# An antibody Fv against a bacterial thioesterase domain-containing protein

The binder covered a group of beta strands and an adjoining loop on a bacterial thioesterase domain-containing protein, a surface where charged side chains lay among nonpolar patches. All structures and binding outcomes here were computed, and none was measured in an assay.

Target: MTIKEFFKNDRYAALSGVELLEAAPGAAKARMEVRDMHLNAGNVVQGGAIFTLADLTFGAAVNAYGNWAVSVETSIRYFQGVSTGTLFAEARAVHVHRKLATFEVTVTNEKEELIALFTATAYRKKNVLPFA

Starting Fv: VH: EVQLQESGPSLVKPSQTLSLTCSVTGDSITRRLWSWIRKFPGNKLEYMGYILFSGRAIYHPSLKSRISITRDTSKNQYYLQLNSVTTEDTATYYCASGRGRVWGAGTTVTVSS VL: DIVLTQSPATLSVTPGDSVSLSCRASQSNSDALHWYQQKSHESPRLLIKYISELQSGIPSRFSGSGSGTDFTLSINSVETEDFGMYFCQQYSFDRNTFGGGTKLEIK

This is the structural model for those sequences.
Amino acid sequence: MTIKEFFKNDRYAALSGVELLEAAPGAAKARMEVRDMHLNAGNVVQGGAIFTLADLTFGAAVNAYGNWAVSVETSIRYFQGVSTGTLFAEARAVHVHRKLATFEVTVTNEKEELIALFTATAYRKKNVLPFA
Amino acid sequence: EVQLQESGPSLVKPSQTLSLTCSVTGDSITRRLWSWIRKFPGNKLEYMGYILFSGRAIYHPSLKSRISITRDTSKNQYYLQLNSVTTEDTATYYCASGRGRVWGAGTTVTVSS
Amino acid sequence: DIVLTQSPATLSVTPGDSVSLSCRASQSNSDALHWYQQKSHESPRLLIKYISELQSGIPSRFSGSGSGTDFTLSINSVETEDFGMYFCQQYSFDRNTFGGGTKLEIK
């Protein structure tokens, strides 16, 4: 089972249309096409949808080391609204220790403009993942 | 519209440090990724690295030991520093938005004794 | 690392001809493959992003296609302003690579 196949089983991210493009230890890329279902009452993408894109991308990057990891803390800042197009997320490790890993995820539009900045700390368990 | 302009020395001696400045107009440097790319004699392009929205820089592995990319948000400028240059670092150096969306005019740097 | 091999190295054509430029990646990777044009004494200009997406302001005679390891830039009815160098670029995380380029020149 590949890491991409594994993350297709994230039902919430799949419902939102998040597509994992690449994953490796400490790095991942994903995208999400903006659809009508993502829009809030003001016709801009709901912050939770952007969070879902960033969170899956983080999860792929941290779990690509081969051990289960769970989120301890996440934070997201939104810089501008989006109503159409495709959003891209890129996760990068900031600091990785045996038990804790800190990640950054940037969310950009098709013009490479910053839409959101997401950060997270994960606790890395001993359990081994199926794709490891 | 975003415009970029490189500045710095045109001649650097071997073993010295090459320092270049990219001045950005038309957008804040905190809103995008910003890159350094170089073109060798013979038309070979090499992607050197970029600086993230946070100010953290990401480098090409072959350059990682001697490259530094930094920024000054108050001047809307970002910088390339390449240590311990050799004649093989002779190239035209470009700054660019994103991973190559908009390019500066380029500046030619010769490394020669 | 990803190696991008562009062919041919030089392509001599008459204005009005239609041409295809090849870019082959050493491994299947991502859709982050872009095409650039660089005319003599100018900076590179982005033509195509993500294999087939035409950059704003680029004439529709340019198009991109491909998947996996094989990618193509097509120019339908070459114009005199199209002569110059063409580069492909692909990136995967921090691995960002350019092809060696194809020179498009007047026959």
């Amino acid at each position: 089972m590949t890491i991409k196949e594994f993350f297709k089983n994230d039902r919430y991210a799949a419902l939102s249309g998040v597509e994992l493009l690449e994953a490796a230890p400490g790095a991942a890329k994903a995208r999400m096409e903006v659809r009508d279902m993502h829009l809030n009452a003001g016709n801009v993408v709901q912050g939770g949808a952007i969070f879902t894109l960033a969170d899956l991308t983080f999860g792929a990057a941290v779990n690509a080391y081969g051990n289960w990891a769970v989120s301890v803390e996440t934070s997201i800042r939104y810089f501008q609204g989006v109503s159409t197009g495709t959003l891209f997320a890129e996760a990068r490790a900031v600091h990785v220790h045996r038990k804790l890993a800190t990640f950054e995820v940037t969310v950009t539009n098709e013009k490479e403009e910053l839409i959101a900045l997401f950060t997270a700390t994960a606790y890395r368990k001993k359990n081994v993942l199926p794709f490891a | 519209e975003v415009q970029l302009q490189e500045s710095g020395p045109s001649l650097v001696k071997p073993s010295q440090t090459l320092s270049l400045t990219c001045s950005v107009t038309g957008d804040s440097i905190t809103r995008r990724l910003w890159s350094w790319i170089r073109k060798f004699p013979g038309n070979k392009l090499e992607y050197m690295g970029y600086i993230l929205f946070s100010g953290r820089a990401i480098y090409h592995p072959s350059l990682k030991s001697r490259i530094s990319i930094t920024r000054d948000t108050s001047k809307n400028q970002y910088y390339l520093q390449l240590n311990s240059v050799t004649t093989e670092d002779t190239a035209t150096y470009y700054c660019a938005s994103g991973r190559g969306r908009v390019w500066g005019a380029g500046t030619t740097v010769t490394v020669s004794s | 690392d990803i190696v991008l091999t562009q062919s041919p190295a030089t392509l001599s054509v008459t204005p009005g001809d239609s041409v295809s430029l090849s870019c082959r990646a050493s491994q299947s990777n991502s859709d982050a493959l872009h095409w650039y044009q660089q005319k003599s004494h100018e900076s590179p200009r982005l033509l195509i992003k993500y294999i087939s997406e035409l950059q704003s302001g680029i004439p529709s005679r340019f198009s991109g296609s491909g998947s996996g390891t094989d990618f193509t830039l097509s120019i339908n009815s070459v114009e005199t302003e199209d002569f110059g160098m063409y580069f492909c670029q692909q990136y995967s995380f921090d691995r960002n690579t350019f092809g060696g380029g194809t020179k498009l020149e007047i026959k």

Numbering is sequential along each chain and follows no antibody scheme. Binder residues are marked VH or VL, and unmarked residues belong to the target. Each step was made on, and compared with, the template, meaning the best design up to that point.

## The strand around R92 and A93

Step 1 combined R to M at position 56 of VH with D to T at position 94 of VL. The arginine had hydrogen-bonded to the A93 backbone, and the aspartate had formed a salt bridge with R92. Predicted binding was much weaker, and the Fv could not be placed reliably. Losing these polar links may have been responsible, though their effects were not separated.

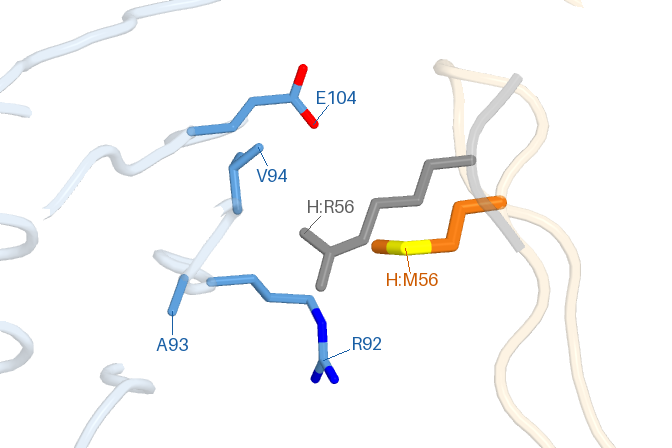
R to M at position 56 of VH near R92, A93 and V94, with the old side chain gray, the new one orange and target residues blue. Throughout, dashed lines are the polar contacts of just the one model drawn; some don't hold up in repeat predictions, and the text doesn't count them.

Step 2 made a single replacement, R to Q at position 56 of VH, the residue bonded to A93. It was predicted to be neutral, and the template stayed unchanged. Glutamine found no lasting contact, suggesting that the bond to A93 contributed little in this template.

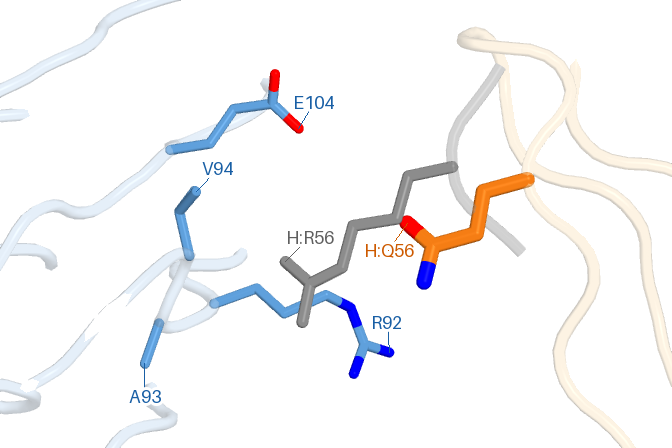
R to Q at position 56 of VH, beside R92, A93 and V94.

## E90 and the loop at E112

Step 3 changed G to R at position 98 of VH, where glycine had only grazed E112. Computed binding went up, and this design became the template. The arginine formed a salt bridge with E90, in place of VH R99, and hydrogen-bonded to E112 through its backbone. VH Y50 switched its hydrogen bond from R92 to E90, and VH R99 no longer lay near R92. The new arrangement probably paired with E90 at less cost in repulsion.

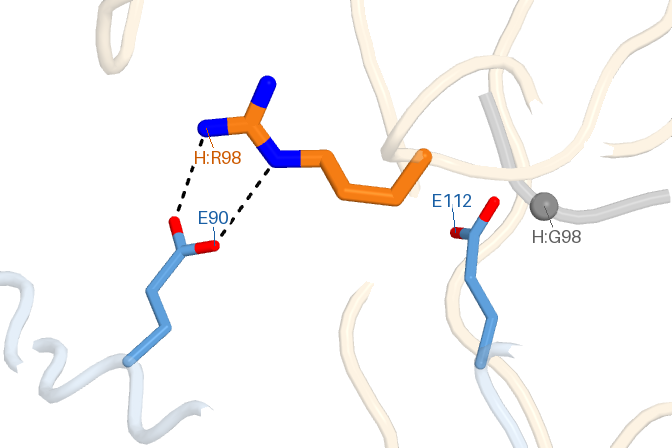
G to R at position 98 of VH, with E90 and E112.

In step 4, Y to G at position 50 of VH replaced a tyrosine that lay against E90 and hydrogen-bonded to it. This was predicted to destabilize the complex severely, and no dependable pose emerged. Glycine probably left a cavity and loosened the backbone.

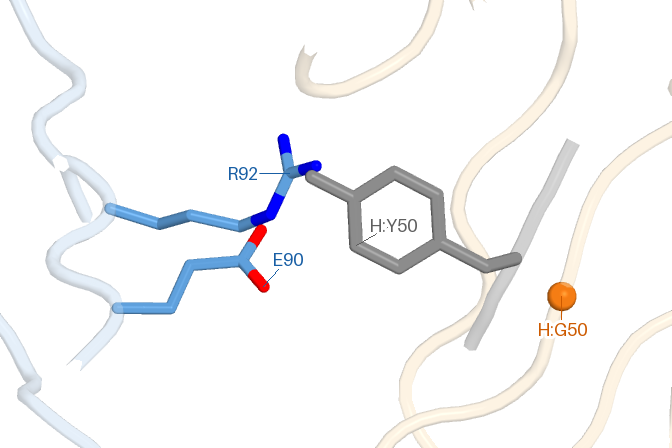
Y to G at position 50 of VH, near E90 and R92.

Step 5 brought together Y to K at position 50 and R to V at position 101 of VH, plus F to Q at position 93 of VL. The tyrosine had touched E90, the arginine K111 and E112, and the phenylalanine E22, A27, A28 and K29. Computed binding fell steeply, leaving no trustworthy contacts to inspect. Removing two aromatic rings was a plausible cause.

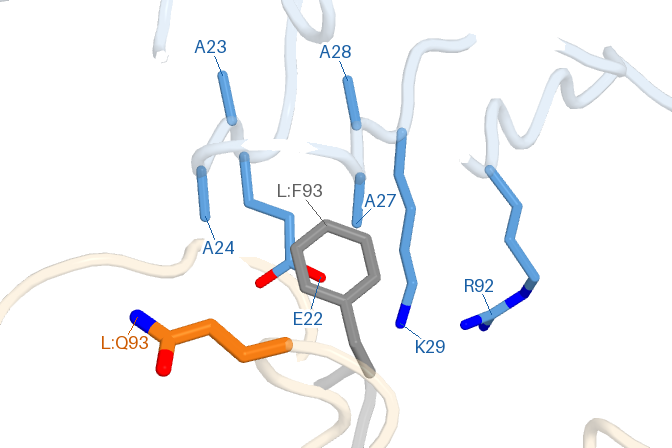
F to Q at position 93 of VL, among E22, A27, A28 and K29.

Step 6 changed S to Y at position 97 and R to T at position 101, both in VH. The serine had hydrogen-bonded to E112, while the arginine had rested on K111 and E112 and bonded to E112 through its backbone. The pair was predicted to strengthen binding and was carried forward. Tyrosine packed against E112, and threonine kept the backbone bond while adding one from its hydroxyl. A closer fit around E112 may have outweighed a lost salt bridge between VL D31 and K4.

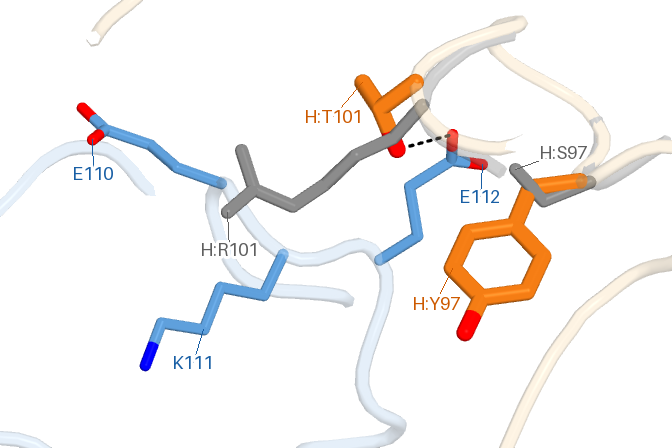
S to Y at position 97 and R to T at position 101 of VH, with E110, K111 and E112.

## The strands at R92 and E104

Step 7 tried R to Q at position 56 of VH on the newer template, where the arginine bonded to the A93 backbone and sat near R92. Predicted binding was weaker. Glutamine only brushed A93, and packing was lost between VH R32 and E112 and between VH Y50 and E90. Given step 2, the effect of this replacement apparently depended on its surroundings.

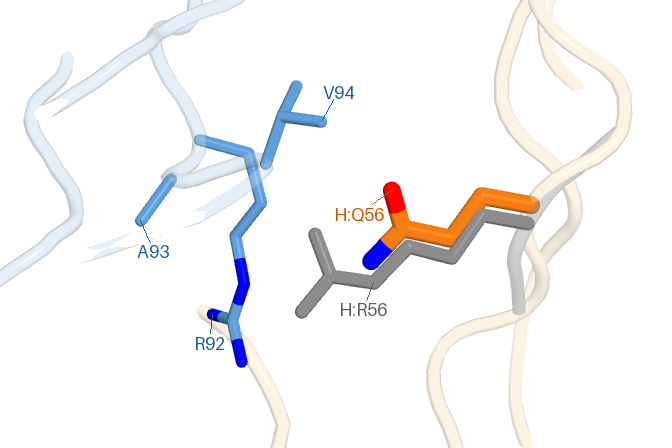
R to Q at position 56 of VH, facing R92, A93 and V94.

Step 8 combined L to R at position 52 and Y to S at position 97 of VH with S to E at position 30 of VL. The old residues had touched R92, E112 and, faintly, E22, respectively. The set was predicted to be strongly deleterious, and the Fv's placement became uncertain. Like charges near R92 and E22, or the smaller side chain at E112, could have contributed.

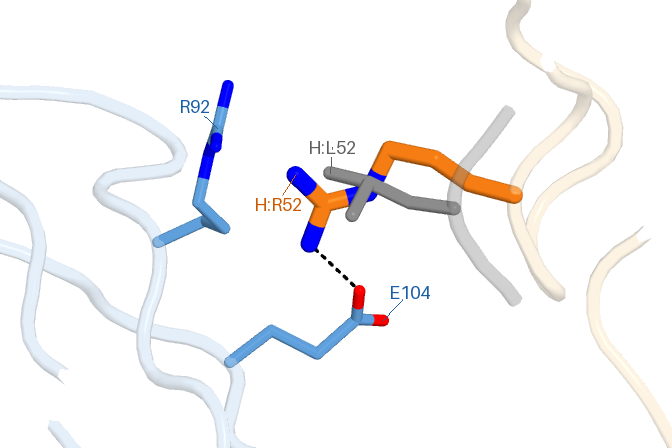
L to R at position 52 of VH, near R92 and E104.

Step 9 made three VH replacements: S to Y at position 54, I to Y at position 58 and G to N at position 100. The serine had hydrogen-bonded to E104, the isoleucine had leaned on R92, and the glycine backbone had bonded to E112. Together they were predicted to stabilize the complex, and all three entered the template. Each kept its predecessor's contact, and VH Y54 also packed against E104. VH R31 gained a salt bridge with E113, although VH Y50 let go of E90 and VH L52 left R92. The added packing and charge pairing may explain the gain, but no single replacement could be credited.

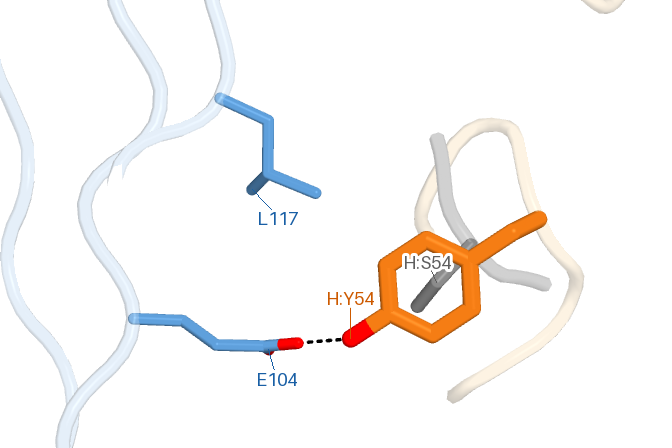
S to Y at position 54 of VH, with E104 and L117 and the old binder laid onto the new pose.

## From E22 and K29 across to E113

Step 10 tested S to E at position 30 of VL alone. The serine had nestled against E22 and hydrogen-bonded to it. Computed binding dropped sharply. Glutamate made no stable contact, and VL S92 lost its own bond to E22, consistent with repulsion between the two carboxylates.

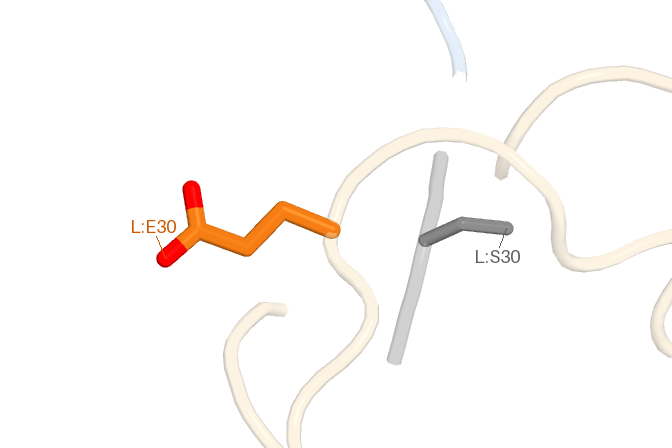
S to E at position 30 of VL, with the old binder laid onto the new pose and no target residue near enough to draw.

Step 11 changed R to K at positions 32 and 56 of VH, and Y to F at position 50 of VL. VH R32 had bridged to E113 and bonded to the K111 backbone, VH R56 had touched V94, and the tyrosine had covered L21, R31 and F88. These replacements were predicted to weaken binding. Phenylalanine preserved the packing, but VH K32 lost both polar links and VH K56 had no lasting partner. Lysine may have lacked the reach and hydrogen-bonding capacity of arginine.

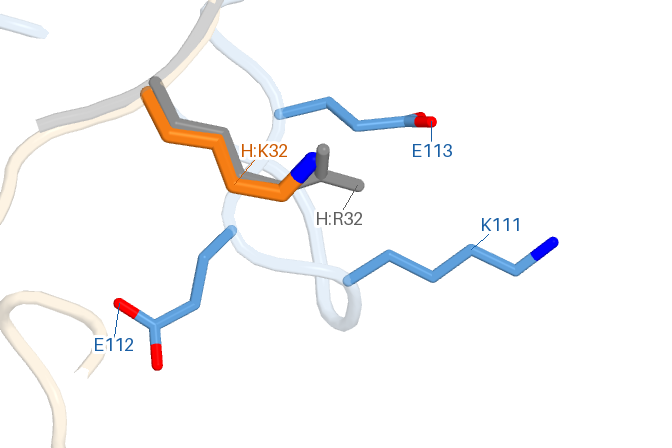
R to K at position 32 of VH, with K111, E112 and E113.

Step 12 introduced L to R at position 52, R to Q at position 56 and N to L at position 100, all in VH. The leucine had skimmed E104 and T106, the arginine had touched V94, and the asparagine backbone had bonded to E112. Predicted binding was far weaker. The backbone bond survived and VH R52 bridged to E104, but VH Y54 lost its bond there and the glutamine held no contact. The new arginine also pressed against R92, which may have offset its salt bridge.

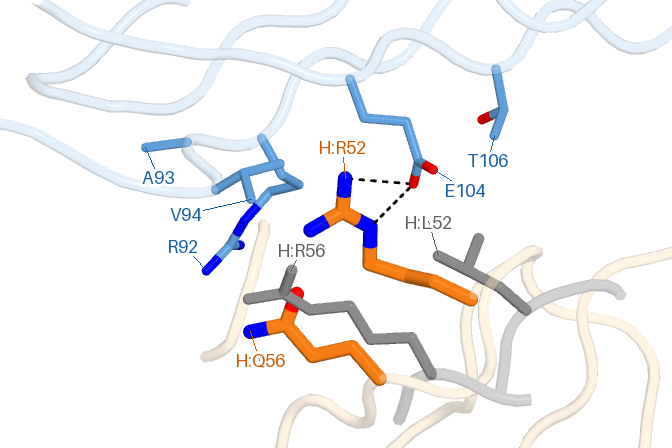
L to R at position 52 and R to Q at position 56 of VH, near R92, V94, E104 and T106.

In step 13, Y to E at position 91 of VL replaced a residue that packed against and hydrogen-bonded to both K29 and E90. Computed binding hardly moved, and the template kept its tyrosine. Glutamate formed a salt bridge with K29, perhaps compensating for the missing ring.

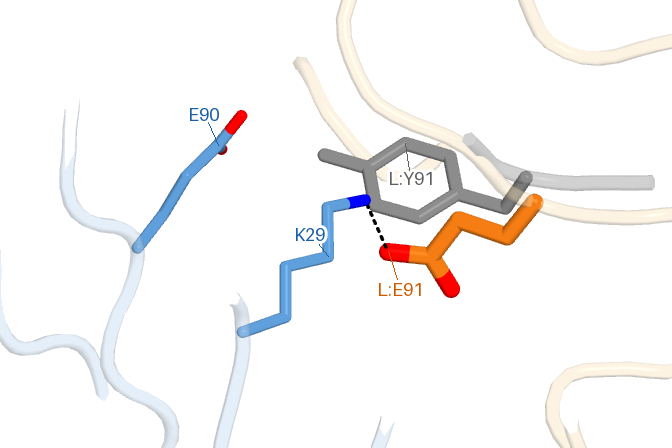
Y to E at position 91 of VL, with K29 and E90.

Step 14 changed Y to S at position 54 and R to Y at position 99 of VH. The tyrosine had lain against E104, while the arginine had packed against F88 and E112 and bonded to T108 and the N109 backbone. The pair was predicted to weaken binding greatly. Serine kept a hydrogen bond to E104 without the packing. VH Y99 bonded to E90 and stayed on E112 but gave up F88, T108 and N109. Losses at either position could have mattered.

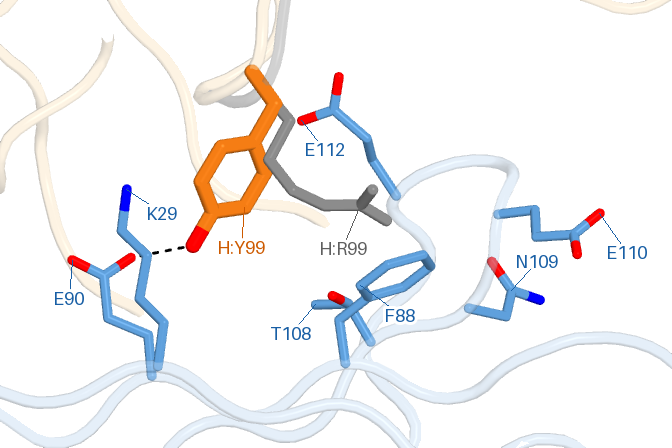
R to Y at position 99 of VH, among F88, E90, T108, N109 and E112.

Step 15 joined R to S at position 31 of VH with S to E at position 30 and F to L at position 93 of VL. The arginine had bridged to E113, the serine had bonded to E22, and the phenylalanine had covered the patch around A27. Computed binding went down by a wide margin. Leucine still filled that patch, but the E113 bridge from VH position 31 vanished. VL E30 paired with K4 yet lay against E22, so repulsion probably contributed, as in step 10.

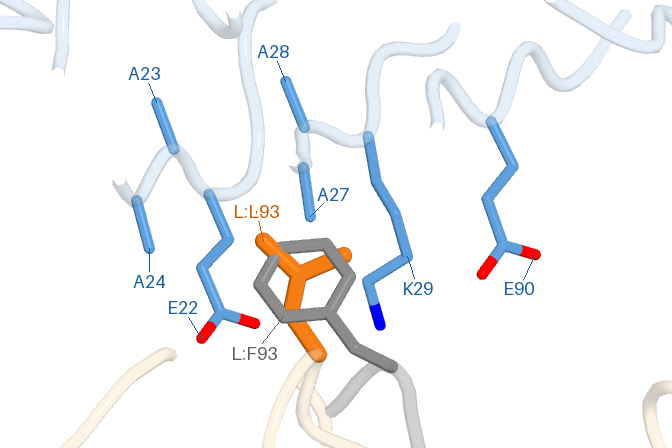
F to L at position 93 of VL, against E22, A24, A27 and K29.

## The surface around R92 and F88

Step 16 made R to W at position 56 and Y to K at position 58 of VH, with D to E at position 94 of VL. The arginine had touched V94, the tyrosine had rested on R92, and the aspartate had bridged to R92. Predicted binding was much weaker, with no credible pose. Lysine beside R92 was one possible cause, but no contacts could confirm it.

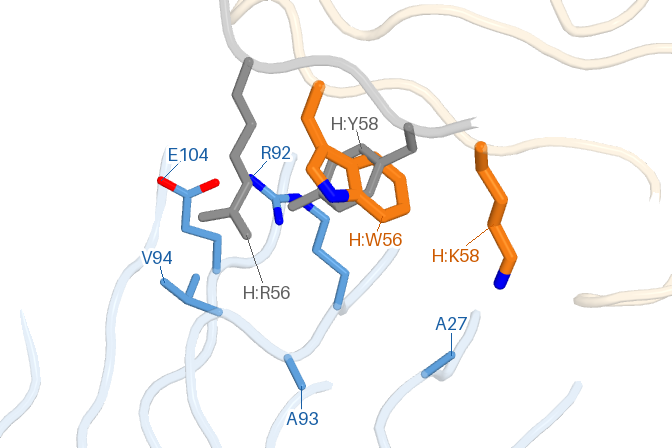
R to W at position 56 and Y to K at position 58 of VH, near R92, V94 and E104.

Step 17 changed Y to N at position 97 and R to K at position 99 of VH, and S to D at position 92 of VL. The tyrosine had touched E112, the arginine had spanned F88, T108, N109 and E112, and the serine had bonded to E22. The combination was predicted to be highly deleterious, and the pose was unresolved. Another acid near E22 and a looser hold on the E112 loop were both plausible reasons.

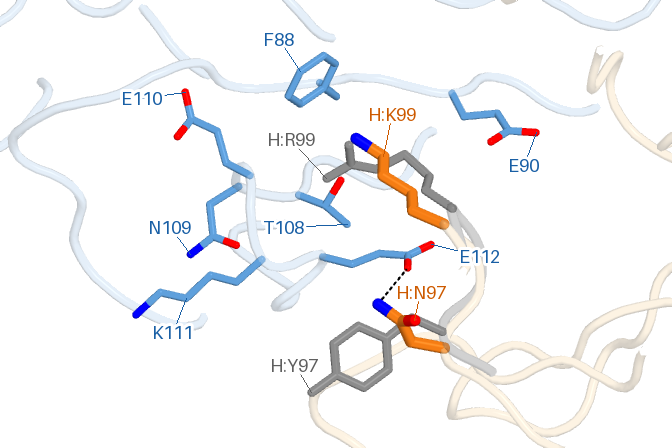
Y to N at position 97 and R to K at position 99 of VH, with F88, T108, N109 and E112.

## The whole interface

The best design came from step 9 and carried the replacements of steps 3, 6 and 9, all in VH. Its predicted binding was far stronger than that of the starting Fv, and its interface was modelled with confidence.

Final Fv: VH: EVQLQESGPSLVKPSQTLSLTCSVTGDSITRRLWSWIRKFPGNKLEYMGYILFYGRAYYHPSLKSRISITRDTSKNQYYLQLNSVTTEDTATYYCAYRRNTVWGAGTTVTVSS VL: DIVLTQSPATLSVTPGDSVSLSCRASQSNSDALHWYQQKSHESPRLLIKYISELQSGIPSRFSGSGSGTDFTLSINSVETEDFGMYFCQQYSFDRNTFGGGTKLEIK

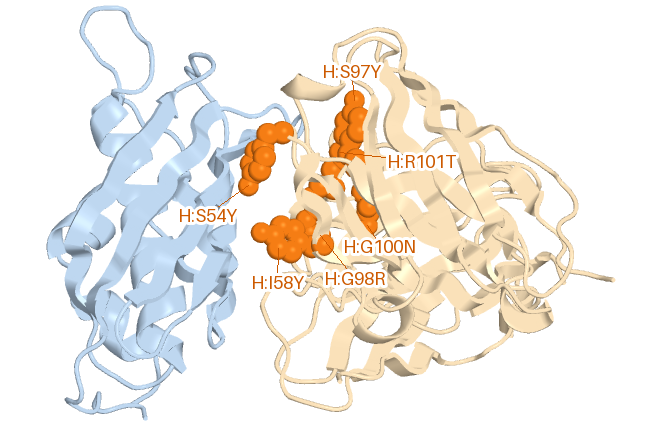
The final complex, with the target pale blue, the binder pale orange and side chains that differ from the start as orange spheres.

The predictions favored a binder that met the target's glutamates with arginines, hydrogen-bond donors and aromatic rings. In CDR-H3, arginine at VH 98 paired with E90, arginine at VH 99 reached F88 and T108, and VH Y97 and VH T101 joined the loop's backbone around E112. Arginines at VH 31 and 32 paired with E113. On the strands, the favored design set tyrosines at VH 54 and 58 against E104 and R92, aspartate at VL 94 against R92, a nonpolar side chain at VL 93 over A27, and serines at VL 30 and 92 beside E22. Many of these preferences rested on grouped replacements.

Single replacements gave the clearest guidance, supporting arginine at VH 98 and arguing against glycine at VH 50, glutamate at VL 30 and, in a later template, glutamine at VH 56. VL 91 tolerated either tyrosine or glutamate next to K29. More tentatively, the predictions disfavored adding positive charge near R92 and exchanging interface arginines for lysines.